# Changes to a nanobody against a bacterial response regulator

The target is a bacterial response regulator: MRVFIVEDSEVVRERLITMLSEIKGVEIVGEAENTVEAIKAIREQRPIVVILDLRLTAGNGIEVLKGLRQEQIPAMVIVLTNYPYPQYRKRCMDLGADYFFDKSTGFEKVSQVLKQLIRNS

The starting nanobody binder, numbered sequentially along its chain, is: QVQLVESGGGLVQAGGSLRLSCAASGFLTSFHLMAWYRQAPGKEREWVAAILSDGSFKKYADSVKGRFTISRDNAKNTVYLQMNSLKPEDTAVYYCYVNQNGAYWGQGTQVTVSA

Predicted structure:
């Protein structure tokens, strides 16, 4: 399972990498800290799963969703955010997000989703 | 290497149905994503539907939700697109796609929906 991470916090990114590295069958194919780099790298790497933070220092994670839609990239998108507001959830889901998790519980939920997909393979 | 061959295209009246097939031959990884894309004359290619290798995850473009169903038969390494309630704007060449450590495309099959 080829996974891409969009996250500008080094602490959160390292925690995600550590968690994902413990899941057999997961390969982290890249990371990006901003919207421009994210869209370019995702197009080149063609991940099956994208883990996306909405709040980026140099951009908005919603712009990543728009870019994936414009680029016609059929990836599973898991939004992981500290700002789980209903209006952001609705907008993300309308733009093609498949999951929307609050970071306070979201690492375990991401792990559960990926483990279930691998088990069903 | 995997090779993809689409079939099932044709001419159909608006409101009609078609079922597209995509047969994969060669090697498929145990975990992969298969999808349908389409390209209308003078337009850019657009994504239509996607399915994971186990069939547990399916995703559709908004323009086809409720009308199209993606499915797969893993014994035959074949993916299907059931297209119902067809509209003239669904007229396009439909392409099969696989993501498995690389992108692989079929040659396409024409779907024409007449008014």
């Amino acid at each position: 399972m080829r996974v891409f991470i969009v996250e500008d916090s080094e602490v959160v990114r390292e925690r995600l990498i550590t968690m994902l590295s413990e899941i057999k069958g997961v390969e982290i194919v890249g990371e990006a800290e901003n919207t421009v780099e994210a869209i370019k790298a995702i197009r080149e790497q063609r991940p099956i799963v994208v883990i996306l933070d909405l709040r980026l220092t140099a951009g908005n994670g919603i712009e990543v969703l728009k870019g994936l839609r414009q680029e016609q990239i059929p990836a599973m998108v898991i939004v992981l955010t500290n700002y789980p507001y209903p209006q952001y959830r609705k907008r993300c889901m309308d733009l093609g997000a498949d999951y929307f998790f609050d970071k306070s519980t979201g690492f375990e939920k991401v792990s559960q989703v990926l483990k279930q997909l691998i088990r069903n393979s | 290497q995997v090779q993809l061959v689409e079939s099932g295209g044709g001419l159909v009246q608006a409101g009609g149905s078609l079922r597209l097939s995509c047969a994969a031959s060669g090697f498929l990884t145990s975990f992969h994503l298969m999808a349908w894309y389409r390209q209308a004359p003078g337009k850019e290619r657009e994504w239509v539907a996607a399915i994971l290798s186990d069939g547990s995850f399916k995703k559709y473009a908004d323009s086809v939700k409720g009308r199209f169903t993606i499915s797969r038969d893993n014994a035959k390494n074949t993916v299907y697109l059931q297209m119902n309630s067809l509209k003239p704007e669904d007229t396009a060449v439909y392409y099969c796609y696989v993501n498995q450590n690389g992108a692989y495309w079929g040659q396409g099959t024409q779907v024409t929906v007449s008014a």

All structures and effects on binding described here are computed predictions rather than measurements.

## Round 1: p.Asp54Gly

Binder Asp54, in CDR2, rests against target Asn120 and Ser121. Compared with the starting design, the p.Asp54Gly variant is predicted to bind tighter and becomes the current lead. Glycine hardly reaches either residue, so the benefit may come from removing a charge or freeing the loop backbone.

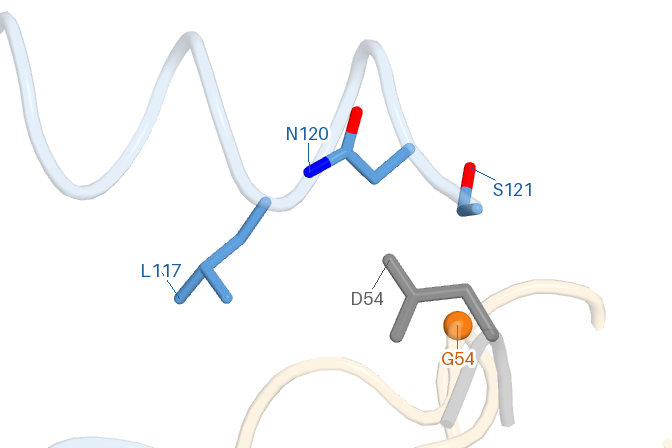
The p.Asp54Gly change, with the old side chain gray, the new residue orange, and target Leu117, Asn120 and Ser121 blue. Here and below, any dashes link polar atoms that lie close in one sampled model; only those that persist from model to model count as bonds in the text.

## Round 2: p.Phe31Thr and p.Asn99Ala

In CDR1, Phe31 contacts target Met1, Ile48 and Ser121; in CDR3, Asn99 hydrogen-bonds to the backbone of target Arg46. The binder with both changes is predicted to underperform the current lead. Threonine keeps only Met1 and alanine loses the hydrogen bond, so either loss could be responsible.

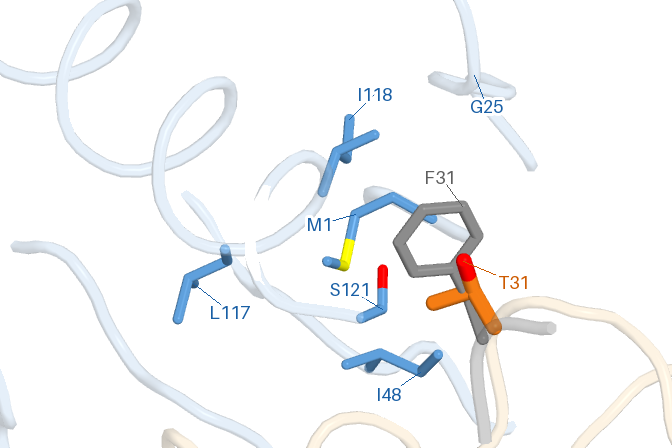
The p.Phe31Thr change beside target Met1, Ile48 and Ser121.

## Round 3: p.Ala35Leu

Ala35, in CDR1, only grazes target Pro74. With p.Ala35Leu, computed binding comes out far weaker than for the current lead. The variant cannot be placed reliably on the target, so its contacts are unknown; leucine may simply be too large here.

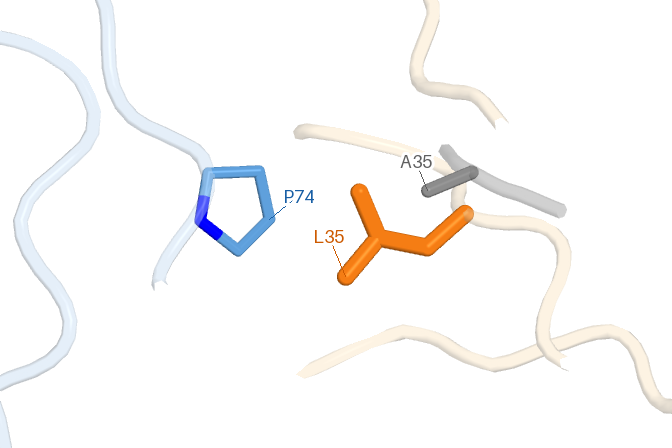
The p.Ala35Leu change beside target Pro74.

## Round 4: p.Lys59Thr and p.Gly102Asp

Lys59, in CDR2, forms a salt bridge with target Asp98 and hydrogen-bonds to the target backbone at Ala75 and Gly96. Gly102, in CDR3, brushes target Arg46. Applied to the current lead, the changes strongly disfavor predicted binding. Threonine loses those polar bonds and aspartate scarcely engages Arg46, although binder Asn101 gains a backbone hydrogen bond to it. Losing lysine's reach and charge is the likelier cause, though it is not isolated.

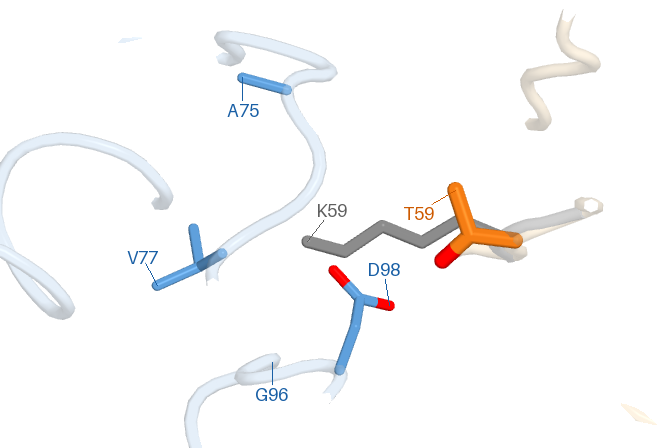
The p.Lys59Thr change beside target Ala75, Gly96 and Asp98.

## Round 5: p.Phe31Tyr and p.Ser56Tyr

Binder Phe31 lies against target Met1, Ile48 and Ser121, while Ser56, in CDR2, skims target Leu117 and Asn120. Set against the current lead, the double variant is predicted to bind more weakly. Tyr31 trades Ile48 for target Gly25 and Ile118, Tyr56 meets Asn120, and binder Ala50 reaches target Pro74. These added contacts do not explain the decline.

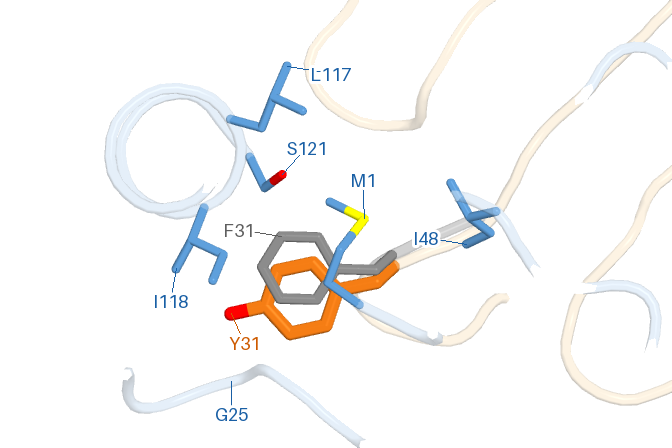
The p.Phe31Tyr change beside target Met1, Gly25, Ile48 and Ile118.

## Round 6: p.Phe31Tyr and p.Gly102Ser

The same change at Phe31 now accompanies one at binder Gly102, on the fringe of target Arg46. This binder matches the current lead in predicted affinity and is not kept. Tyr31 and Ala50 repeat their new contacts, Ser102 stays peripheral, and binder Asn101 gains a backbone hydrogen bond to Arg46. Tyrosine seems tolerated at 31, casting suspicion on Tyr56 in round 5.

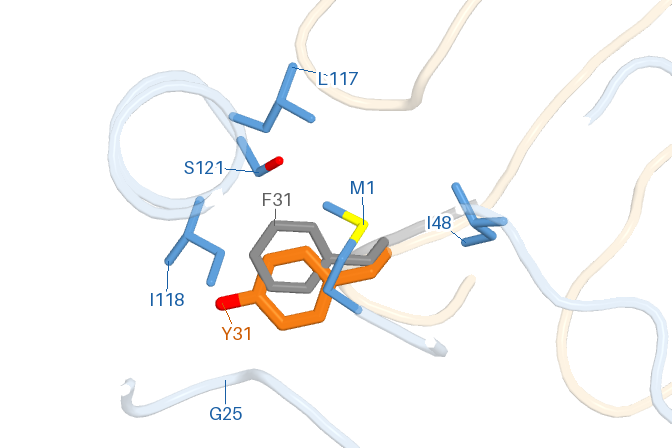
The p.Phe31Tyr change among target Met1, Gly25, Ile118 and Ser121.

## Round 7: p.Ser30Asn and p.Ser56Arg

Ser30, in CDR1, lightly touches target Ser121, as binder Ser56 does target Leu117 and Asn120. With both replaced, modelled binding comes out weaker than for the current lead. Asn30 remains marginal and Arg56 settles against Asn120, so the contacts offer no clear cause.

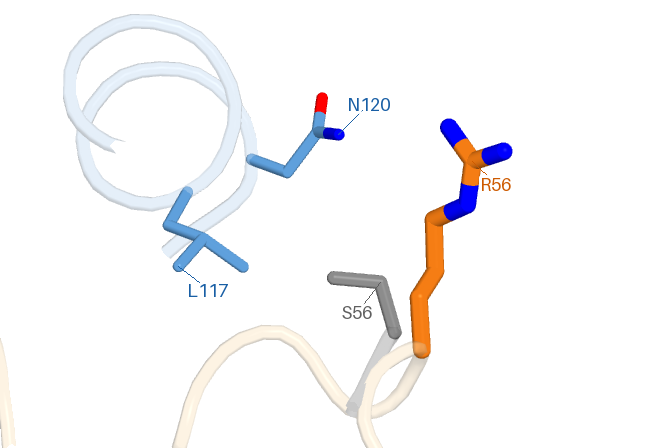
The p.Ser56Arg change beside target Leu117 and Asn120.

## Round 8: p.Phe57Thr and p.Gly102Ala

Phe57, in CDR2, covers target Met76 and Asp98, and binder Gly102 just reaches target Arg46. Applied to the current lead, the pair disfavors predicted binding. Thr57 keeps Met76 but exchanges Asp98 for target Leu117, while Ala102 adds little. Threonine probably cannot replace the ring's broad surface, though alanine may contribute to the loss.

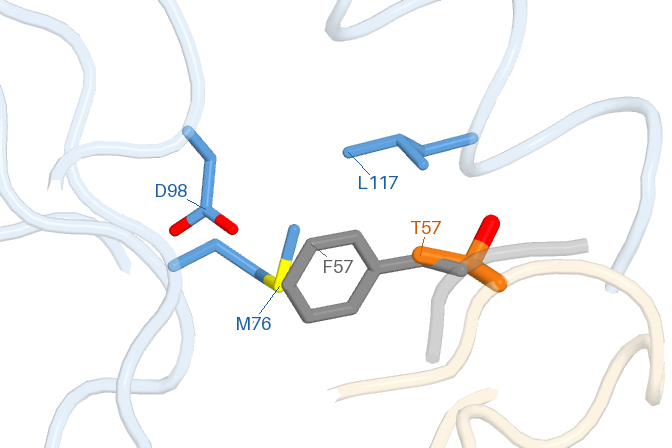
The p.Phe57Thr change beside target Met76, Asp98 and Leu117.

## Round 9: p.Ser30Arg and p.Ala103Val

Binder Ser30 grazes target Ser121, and Ala103, in CDR3, leans on target Arg46. Relative to the current lead, the variant is expected to bind tighter, and both changes are carried forward. Arg30 hydrogen-bonds to the backbone of target Ile118, and Val103 stays against Arg46. Binder Phe31 also gains target Gly25, and binder Ser53 a backbone hydrogen bond to Ser121. Arginine's reach, valine's larger surface or both may help.

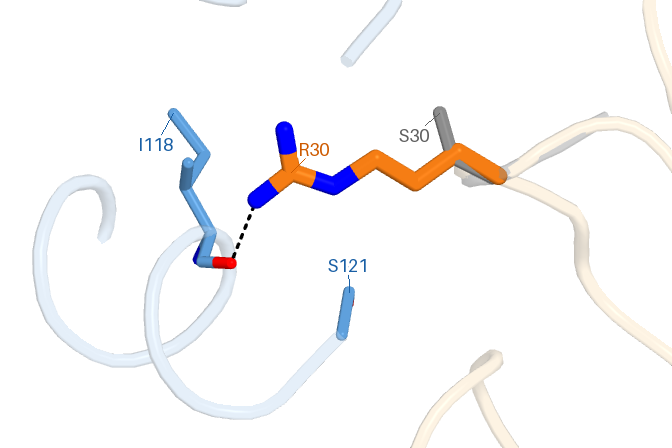
The p.Ser30Arg change beside target Ile118 and Ser121.

## Round 10: p.Ser56Tyr and p.Phe57Asn

Binder Ser56 now rests on target Asn120, and Phe57 on target Met76 and Asp98. The binder with both changes is predicted to underperform the current lead. Tyr56 keeps Asn120, but Asn57 holds only Met76. Among other shifts, the contacts just gained by Phe31 and Ser53 disappear. Losing the ring again seems costly, although Tyr56 may share the blame.

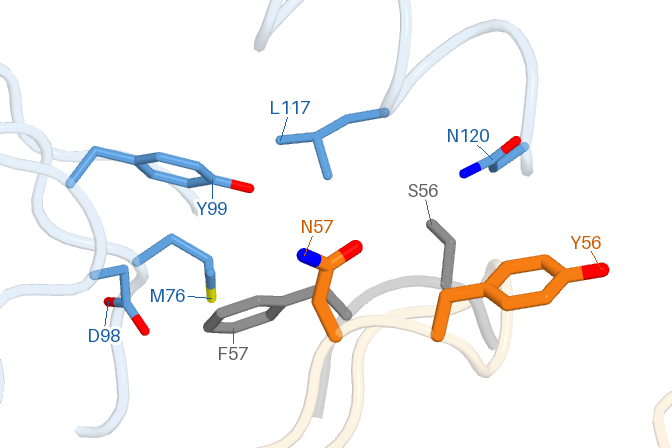
The p.Ser56Tyr and p.Phe57Asn changes beside target Met76, Asp98 and Asn120.

## Round 11: p.Phe31Ile

Binder Phe31 now sits among target Met1, Gly25, Ile118 and Ser121. With p.Phe31Ile, predicted binding comes out far weaker than for the current lead. Isoleucine finds no lasting contact, and the hydrogen bonds from binder Arg30 and Ser53 vanish. Hydrophobicity alone appears insufficient: a long, flat ring may both span this patch and steady the surrounding loops.

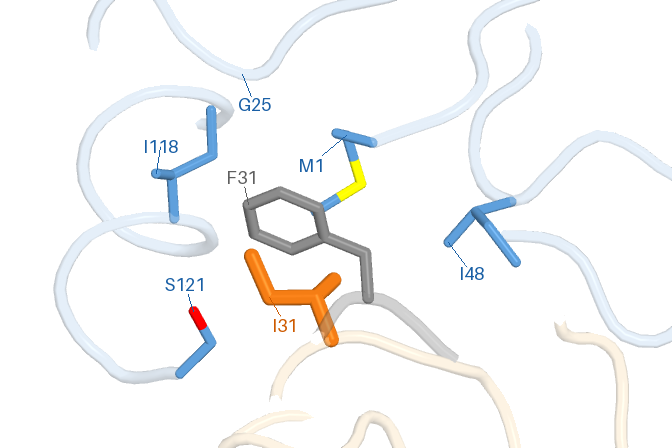
The p.Phe31Ile change beside target Met1, Gly25, Ile118 and Ser121.

## Round 12: p.Arg30Ile and p.Leu33Glu

Binder Arg30 bonds to the backbone of target Ile118, and Leu33, also in CDR1, lies on target Pro74. Applied to the current lead, these changes strongly disfavor computed binding. No dependable arrangement of the complex emerges. Isoleucine's side chain cannot hydrogen-bond, and glutamate would put a charge against nonpolar proline; either might be damaging.

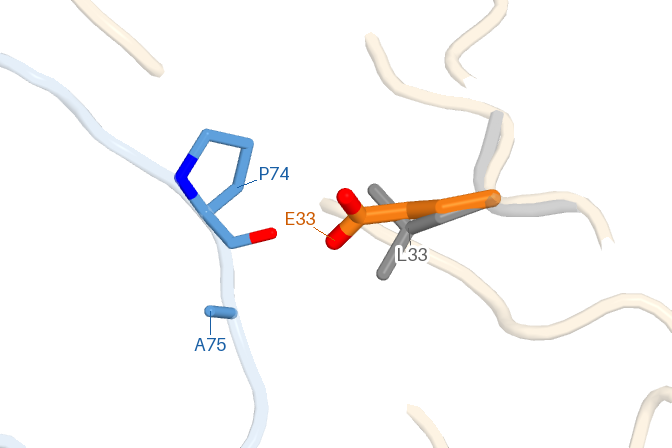
The p.Leu33Glu change, overlaid on the earlier design's pose, beside target Pro74 and Ala75.

## Round 13: p.Leu52Ile and p.Ser56Gly

In CDR2, Leu52 contacts target Ile48 and Leu117, and Ser56 contacts target Asn120. Compared with the current lead, the variant is predicted to bind tighter and replaces it. Ile52 adds target Met1 and Met76, Gly56 largely withdraws, and binder Arg30 settles onto target Ser121. Isoleucine's branching may fit this hydrophobic patch better, though glycine's flexibility could also matter.

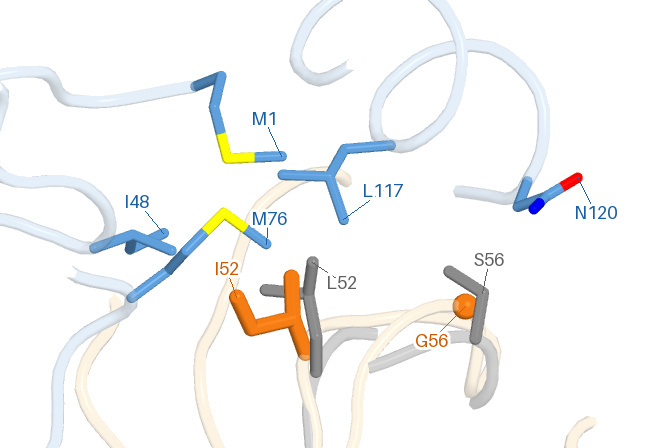
The p.Leu52Ile and p.Ser56Gly changes beside target Met1, Ile48, Met76, Leu117 and Asn120.

## Round 14: p.Arg30His and p.Phe31Tyr

Binder Arg30 and Phe31 both engage target Ile118 and Ser121, with the ring also covering target Met1 and Gly25. The binder with both changes matches the current lead in modelled affinity and is not adopted. Tyr31 preserves the ring's contacts, whereas His30 loses the hydrogen bond to Ile118. That bond may be dispensable, unless tyrosine compensates.

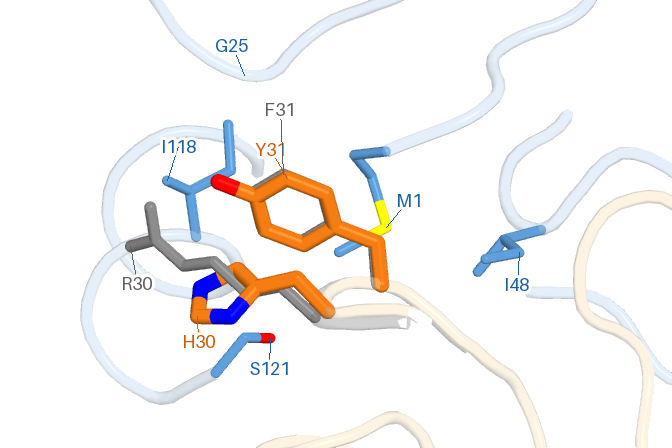
The p.Arg30His and p.Phe31Tyr changes beside target Met1, Gly25, Ile118 and Ser121.

## Round 15: p.Gly56Lys

Binder Gly56 makes only glancing contact with target Leu117 and Asn120. With p.Gly56Lys, predicted binding comes out about equal to that of the current lead, so glycine stays. Lysine lies along Asn120 without evident benefit. Size alone is therefore unlikely to explain the earlier losses involving this position.

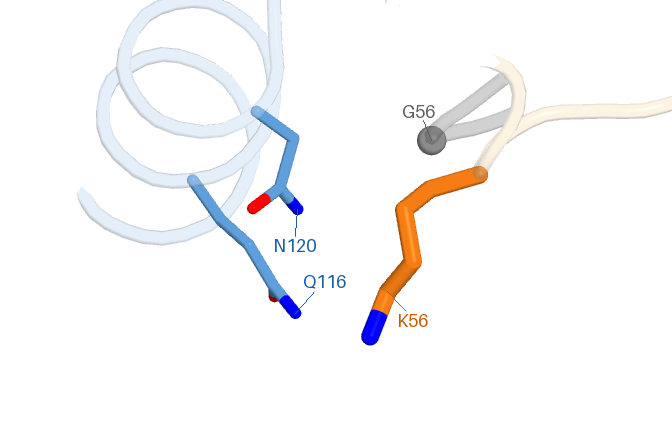
The p.Gly56Lys change beside target Gln116 and Asn120.

## Round 16: p.Ile52Leu and p.Ser53Tyr

Binder Ile52 touches target Met1, Ile48, Met76 and Leu117, while its CDR2 neighbor Ser53 hydrogen-bonds to target Ser121. Applied to the current lead, the pair strongly disfavors predicted binding. Leu52 retains only Leu117, and Tyr53 touches Ser121 without bonding. Poorer hydrophobic packing and the missing bond plausibly both contribute.

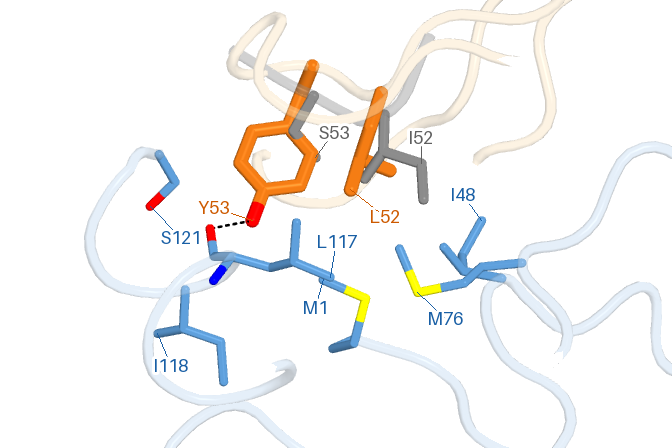
The p.Ile52Leu and p.Ser53Tyr changes beside target Met1, Ile48, Met76, Leu117 and Ser121.

## Round 17: p.Arg30Tyr and p.Phe57Tyr

Binder Arg30 bonds to target Ile118, and binder Phe57 covers target Met76 and Asp98. Against the current lead, the variant is predicted to bind far more weakly. Tyr30 bonds to target Ser121 instead, and Tyr57 adds a hydrogen bond to Asp98. However, binder Phe31, Tyr37 and Ile52 lose target Gly25, Pro74 and Met76, respectively, suggesting that the new bonds come at the expense of the wider fit.

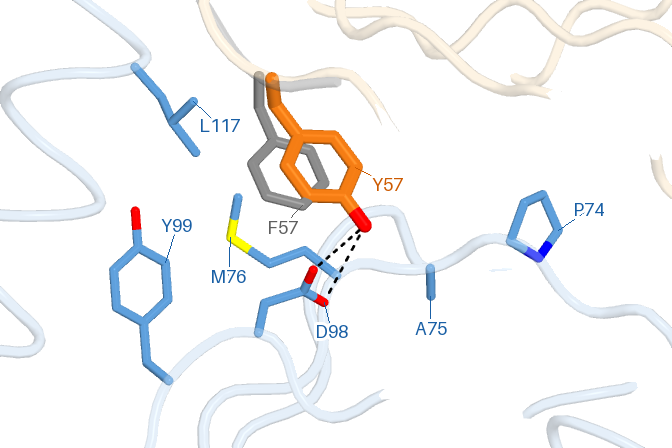
The p.Phe57Tyr change beside target Met76 and Asp98.

## The final design and what the target wants

The best design is that of round 13, carrying p.Ser30Arg, p.Leu52Ile, p.Asp54Gly, p.Ser56Gly and p.Ala103Val. Its interface is modelled with confidence, and it is predicted to bind far better than the starting nanobody.

Its sequence is: QVQLVESGGGLVQAGGSLRLSCAASGFLTRFHLMAWYRQAPGKEREWVAAIISGGGFKKYADSVKGRFTISRDNAKNTVYLQMNSLKPEDTAVYYCYVNQNGVYWGQGTQVTVSA

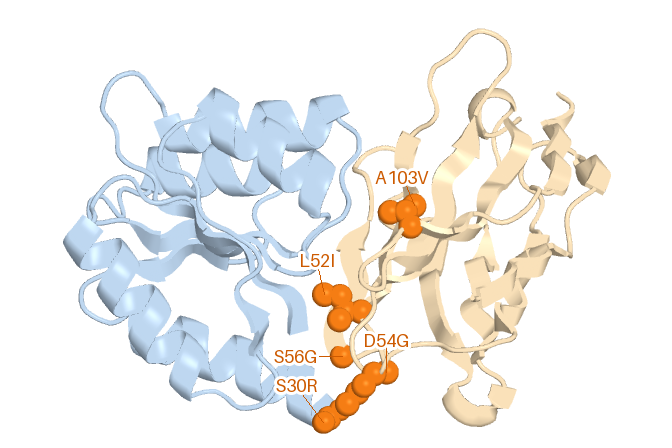
The final complex, with the target pale blue, the binder pale orange and side chains that differ from the start as orange spheres.

The predictions favor an aromatic ring at binder position 31, against target Met1 and Ile118, and glycine over aspartate at 54. Evidence from paired changes also supports isoleucine at 52 on the hydrophobic patch, a small hydrogen-bonding serine at 53, phenylalanine at 57 over target Met76, and lysine at 59 for target Asp98 and the nearby backbone. Binder Arg30 and Val103 are favored together, while position 56 accepts glycine or lysine. In the framework, Tyr37 and Trp47 bond to target Gln72 and Asp62 pairs with target Arg69, though no round tests them.

The predictions argue against enlarging binder Ala35 to leucine or removing the ring at 31 and, less certainly, against a charge at 33 or bulk at 53. They favor preserving the packing across the interface over adding individual hydrogen bonds.